The target was a YppE family protein from Bacillaceae, or possibly one domain of it.

Target sequence: MTHEELNKLIELTKQLREFNDASRKQYTTYTIKEGFTADFYTDVKPFADRVFMTANPWKELAEQWVKEYRPKYVYTMQLSNAYDQLLETSVAAFQKDTKSKRFIDTIKSIDYLLDTVLIQIKQHNK

The starting design was a minibinder of 92 residues: MSRRFRAAPDASDGDTVVVSAYEVEGDPPTVRVLEVRPAPPREAREAARELAEIAKENPRAAMLLGRILDARGERKRAEAAYLSLTRFMRER

This is the structural model for those sequences.
Amino acid sequence: MTHEELNKLIELTKQLREFNDASRKQYTTYTIKEGFTADFYTDVKPFADRVFMTANPWKELAEQWVKEYRPKYVYTMQLSNAYDQLLETSVAAFQKDTKSKRFIDTIKSIDYLLDTVLIQIKQHNK
Amino acid sequence: MSRRFRAAPDASDGDTVVVSAYEVEGDPPTVRVLEVRPAPPREAREAARELAEIAKENPRAAMLLGRILDARGERKRAEAAYLSLTRFMRER
């Protein structure tokens, strides 16, 4: 991977962490409260689409990085799981029938994977 | 265990663009966009039907399907495709 590709991977990983935090805040601050409603086209779809557009190039670069560098504690299965979970939580964050424990555990799992990627990239940068 | 499908991507009003995507055999399997091109409405509808079967098991395919349905003006079906992503967050 080039230095530009690694820097892009770092940037995308940080953006996904911010989106994951936004999903958590949406759910815990607004969605679980009585009387909350979301409009699919003004609230849900715009956010889910931003996550999707970031997660796609992230998955490609992260998989390339794992294949080339074989970092400790990061495997392609975990990347695929985090990708799927990011898409799932971006929509579930707005849904009143989302199970709280399941959602929060998923958010934590995503954070752990993304943080591990950032740590491992820094360790392989010299 | 390679699998292939066609999908129509986001498109403006009028004809939809067909996206060819392939799952590459491996653990785990991946879906990759290989081609974006214009397509007649019949071909685009058939691609959306194929993608709908994959979307049952694949969140990326569900997002692609929702975006295609929205671009075609099928707003209720687009919403349903996005909402299908939440099924695991609602199961007991």

The site was largely helical, mixing the target's aromatic Phe40, Tyr41 and Phe52 and aliphatic Val91 and Ala92 with charged residues such as Lys45, Asp49 and Arg102. The binder met it with its second and third helices. All structures and outcomes described here were computed, so each verdict reflects a predicted interface and not a measured affinity. Each mutant was made from and compared with the working design, the best one up to that point.

The first mutant changed glutamate 79 to lysine, tyrosine 82 to phenylalanine and serine 84 to phenylalanine, and was predicted to diminish binding sharply. In the binder's third helix, Tyr82 had rested against target Phe40, Lys45 and Ala48 while hydrogen bonding to Asp49. Phenylalanine kept the packing but, lacking a hydroxyl, lost the bond. Binder Lys79 still touched target Phe40, and position 84 made no lasting contact. The missing bond was a plausible cause, though it was not isolated.

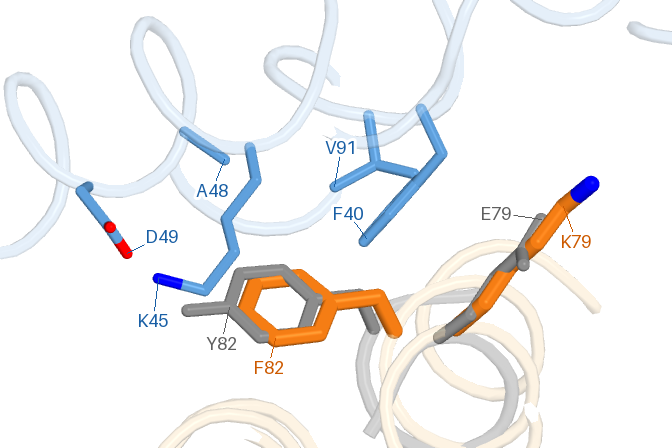
Tyrosine 82 to phenylalanine and glutamate 79 to lysine, with old side chains gray, new ones orange, and target residues including Phe40, Lys45 and Asp49 blue. These views use one predicted model apiece and draw its polar contacts as dashes; the description keeps to bonds found in a majority of the models.

Changing leucine 64 to arginine, arginine 67 to lysine and arginine 75 to aspartate made the modelled interaction much weaker. On the second helix, binder Arg64 and Lys67 still lay against target Phe52, and Lys67 preserved the salt bridge to target Asp49. Binder Asp75 even added a hydrogen bond to target Tyr41. With the direct contacts retained, the structure offered no clear explanation.

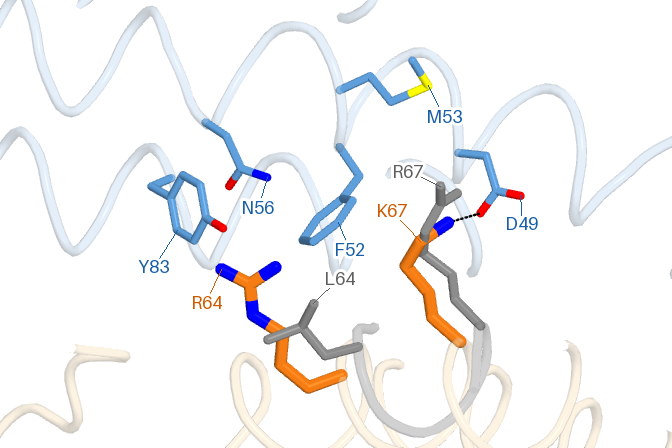
Arginine 67 to lysine and leucine 64 to arginine, near target Asp49, Phe52 and Met53.

Leucine 64 to proline left predicted binding about the same. Proline usually strains a helix, but here it touched target Phe52 as leucine had. Nearby, binder Arg60 exchanged a hydrogen bond to target Tyr83 for a salt bridge to Asp84. Like the other neutral substitutions, this one was not kept.

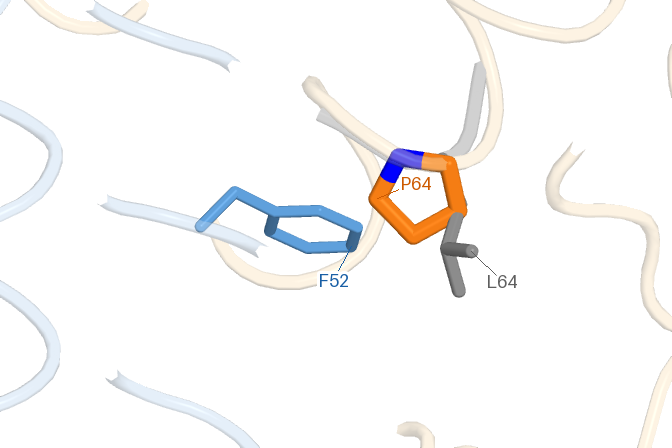
Leucine 64 to proline, beside target Phe52.

The calculation was indifferent to a mutant combining leucine 85 to valine, methionine 89 to phenylalanine and arginine 90 to isoleucine. Late in the third helix, binder Met89 had contacted target Ala92, Arg102 and Thr106, and the aromatic ring also reached Glu88, Thr89, Thr98 and Phe103. Binder Val85 settled against target Glu88 and Val91, but uncharged Ile90 gave up the salt bridge to target Asp97. Gains and losses may have cancelled.

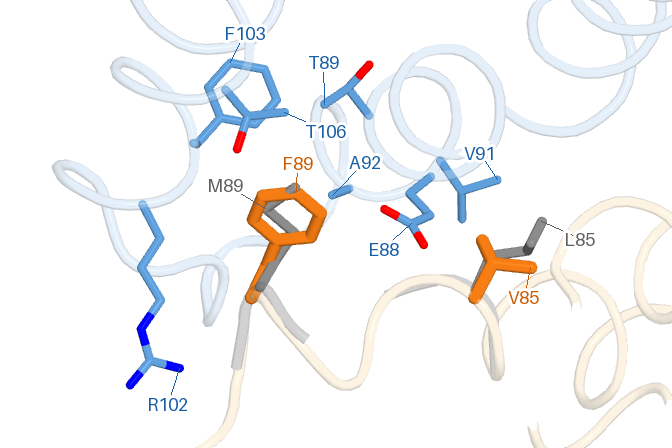
Methionine 89 to phenylalanine and leucine 85 to valine, with target Glu88, Val91, Ala92 and Phe103.

Arginine 75 to glutamine made little difference to the modelled interaction. Both residues leaned on target Tyr41 and made a backbone hydrogen bond with it, suggesting that this third-helix position did not need a positive charge.

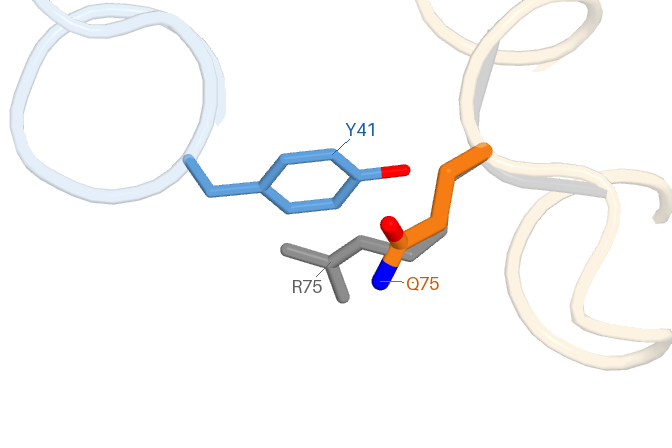
Arginine 75 to glutamine, beside target Tyr41.

With alanine 39 to valine, leucine 64 to glutamate and threonine 86 to leucine, predicted binding held steady. The larger binder Leu86 kept threonine's contacts with target Val91 and Ala92 and reached Gln95, which binder Leu83 released, perhaps an even trade. Binder Glu64 still met target Phe52, while position 39, in the second strand, stayed off the interface.

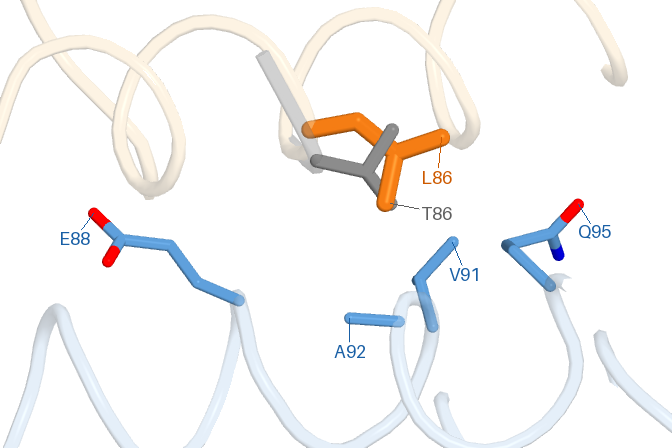
Threonine 86 to leucine, among target Glu88, Val91, Ala92 and Gln95.

A mutant carrying glutamate 35 to proline, valine 36 to leucine and methionine 89 to phenylalanine was predicted to boost binding, and became the working design. Binder Phe89 again spread across the target patch around Ala92 and Phe103, retaining the main-chain hydrogen bond to target Lys99. The binder's second strand also joined in: the longer Leu36 reached target Met53, a suitable nonpolar partner, and binder Val33 met target Phe52 and Asn56. Binder Pro35 had no stable partner. Broader packing probably helped, but no single substitution could be credited, especially as Phe89 had already appeared in a neutral mutant.

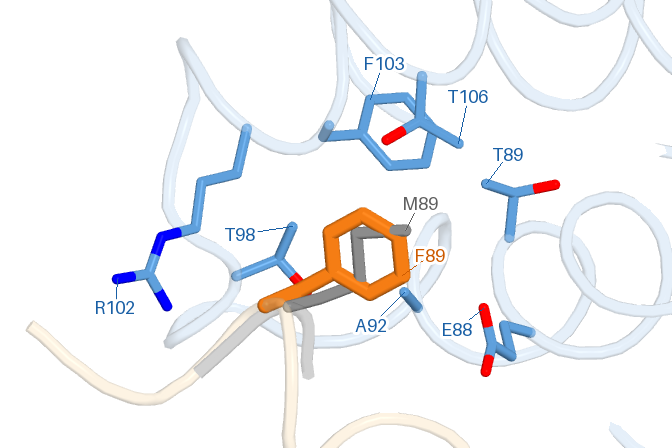
Methionine 89 to phenylalanine, with target Glu88, Thr89, Ala92, Thr98, Arg102, Phe103 and Thr106.

Methionine 63 to alanine was disfavored by the calculation. From the second helix, binder Met63 had spanned target Phe52 and Leu87, whereas alanine's methyl group reached only Phe52. The shorter side chain probably left hydrophobic surface poorly covered.

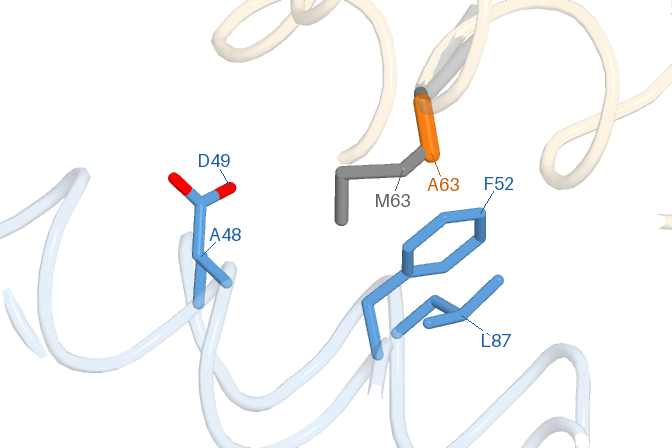
Methionine 63 to alanine, near target Ala48, Asp49, Phe52 and Leu87.

On changing alanine 21 to glycine, the modelled interaction got stronger, and the substitution was carried forward in the working design. Neither residue at this position in the binder's first strand touched the target consistently, so the contacts did not explain the gain.

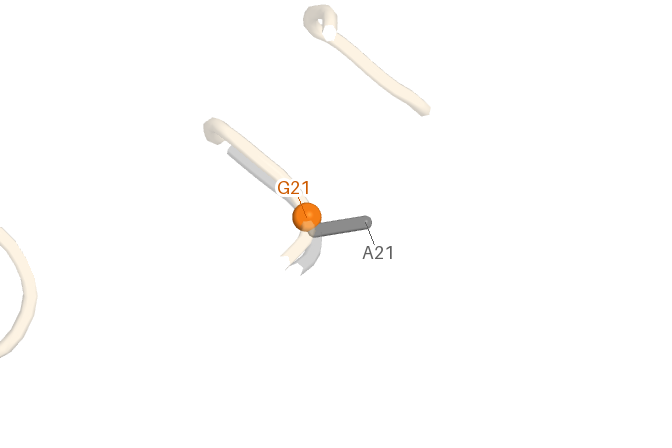
Alanine 21 to glycine, with no target residue close enough to draw.

Alanine 78 to isoleucine was predicted to diminish binding greatly. The small third-helix alanine had only grazed target Phe40 and Tyr41, while isoleucine pressed on both and on Lys45. Meanwhile, binder Asp70 lost its hydrogen bond to target Tyr41. The branched side chain may have crowded a snug region, a reminder that added contact need not mean a better fit.

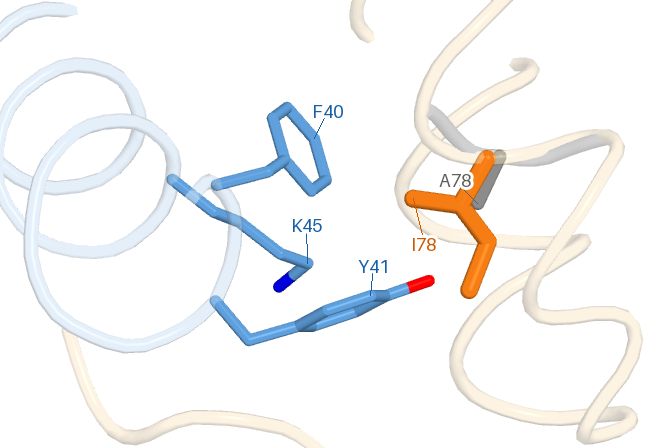
Alanine 78 to isoleucine, beside target Phe40, Tyr41 and Lys45.

Tyrosine 82 to isoleucine was strongly disfavored by the calculation. Isoleucine still touched target Phe40 and Lys45, but traded Ala48 for Val91 and could not hydrogen bond to Asp49. The binder's second strand also lost contacts with target Phe52, Met53 and Glu60. Together with the earlier phenylalanine mutant, this suggested that tyrosine suited the spot by combining a flat packing surface with a hydroxyl able to reach the carboxylate.

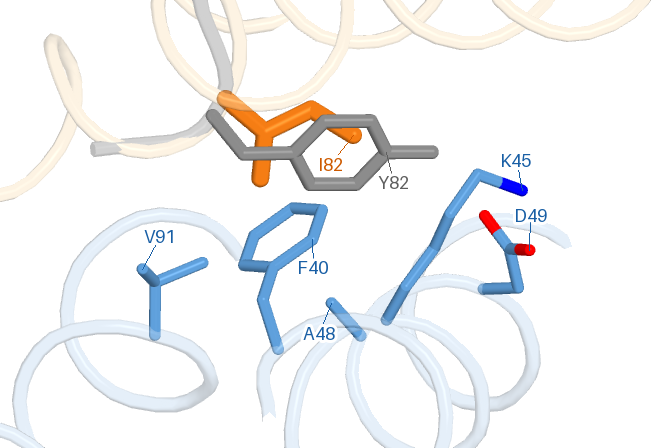
Tyrosine 82 to isoleucine, among target Phe40, Lys45, Ala48, Asp49 and Val91.

Combining glutamate 79 to arginine, leucine 83 to glutamate and phenylalanine 89 to proline left the modelled interaction far weaker. Binder Pro89 lost all of the ring's packing and the main-chain bond to target Lys99; proline has no amide hydrogen to donate and tends to disrupt helices. Binder Arg79 stayed on target Phe40, and position 83 remained marginal. Position 89 was thus the likeliest cause, although the accompanying charge changes could have contributed.

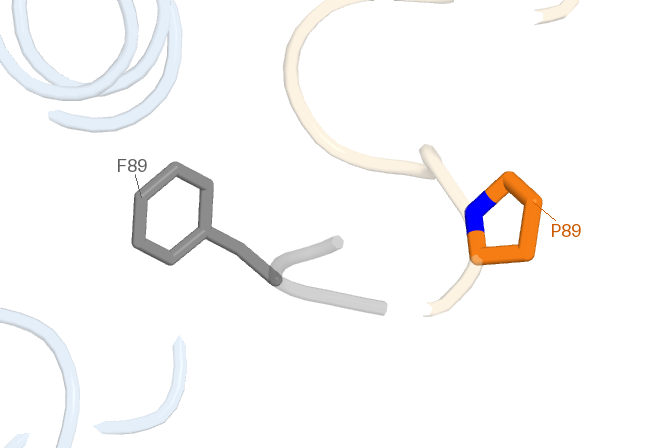
Phenylalanine 89 to proline, with the old binder laid onto the new pose and no target residue close enough to draw.

Glutamate 79 to aspartate, leucine 85 to alanine and arginine 92 to tyrosine were together predicted to diminish binding severely. The binder adopted a different pose. Its residue 79 left target Phe40 and merely brushed Tyr41, its residue 85 moved from target Glu88 to Phe40, and its terminal residue lost a backbone hydrogen bond to target Arg102. With the whole binder shifted, the individual effects could not be separated.

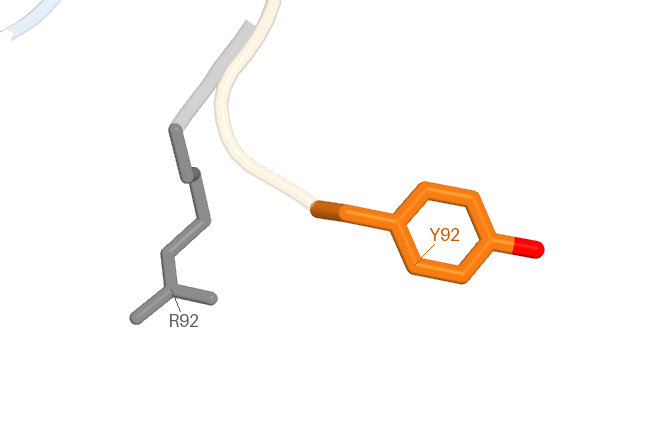
Arginine 92 to tyrosine, with the old binder overlaid on the new pose and no target residue within drawing range.

Glutamate 79 to lysine, on its own, had no appreciable effect on predicted binding. Either side chain lay against target Phe40, so charge seemed unimportant there. This pointed toward binder Phe82 or Phe84 as the first mutant's problem, although the working design had changed since then.

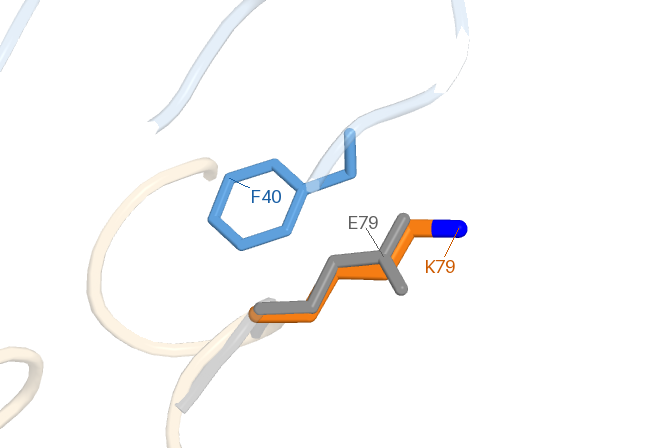
Glutamate 79 to lysine, beside target Phe40.

Phenylalanine 88 to glutamate was neither favored nor disfavored by the calculation. This third-helix position kept its backbone hydrogen bond to target Arg102, while a salt bridge replaced the ring's packing against that arginine. One kind of contact apparently compensated for the other.

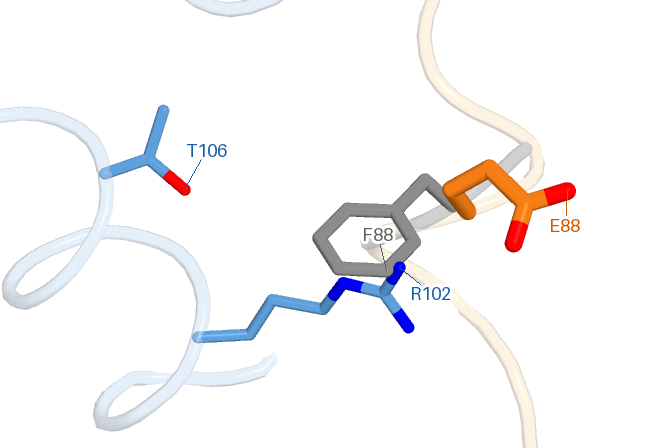
Phenylalanine 88 to glutamate, near target Arg102 and Thr106.

After arginine 92 to glutamine, the modelled interaction was essentially unchanged. The binder's terminal residue lost its backbone hydrogen bond to target Arg102 and only skimmed that residue and Lys99. The bond probably contributed little, as is common at a flexible chain end.

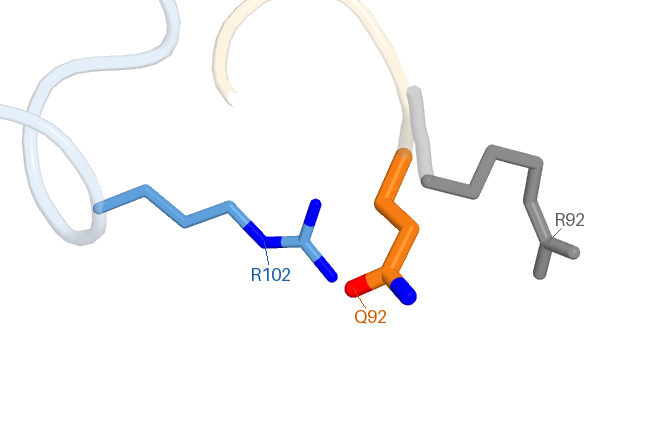
Arginine 92 to glutamine, near target Arg102.

Glutamate 79 to aspartate, made alone, left predicted binding about where it was. The shorter acid still reached target Phe40, suggesting that the earlier change of pose had depended on binder Ala85, Tyr92 or the combination of substitutions.

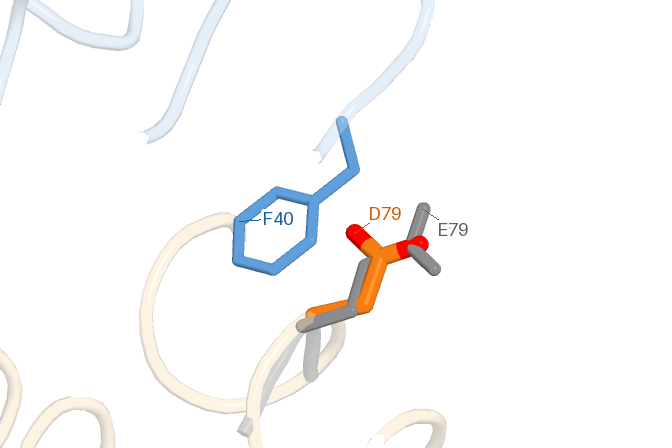
Glutamate 79 to aspartate, beside target Phe40.

The best design overall carried glutamate 35 to proline, valine 36 to leucine, methionine 89 to phenylalanine and alanine 21 to glycine. The calculation strongly favored it over the starting design, and its interface was predicted with confidence.

Final sequence: MSRRFRAAPDASDGDTVVVSGYEVEGDPPTVRVLPLRPAPPREAREAARELAEIAKENPRAAMLLGRILDARGERKRAEAAYLSLTRFFRER

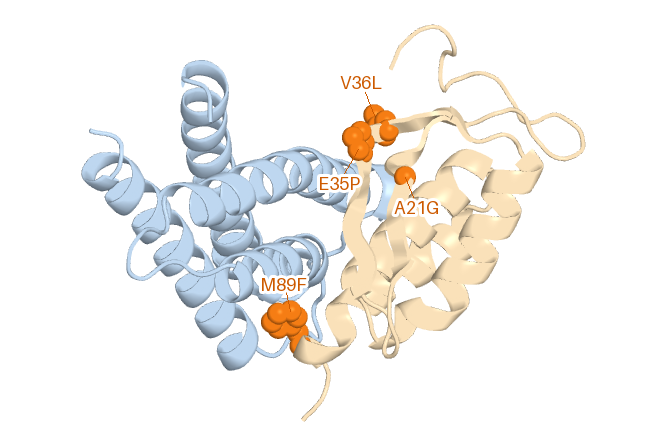
The whole final complex, with the target pale blue, the binder pale orange and side chains that differ from the start as orange spheres.

Against this target, the predictions favored a binder anchored by Tyr82, with its ring against target Phe40, Lys45 and Ala48 and its hydroxyl on Asp49, and by a large hydrophobic residue at position 89, such as phenylalanine, near target Ala92 and Phe103. They also favored a long nonpolar side chain at binder position 63, spanning target Phe52 and Leu87, and a small one at position 78. Strand packing on target Phe52 and Met53 accompanied one gain, while binder Gly21 gave another for unclear reasons. The best design retained salt bridges from binder Arg67 to target Asp49 and from binder Asp70 to target Lys45, though neither was tested alone.

Binder positions 64, 75, 79, 88 and 92 tolerated the single substitutions tried, without predicted benefit. The changes to avoid, by these calculations, were adding bulk at position 78, trimming Met63, replacing Tyr82 and, probably, placing proline at position 89.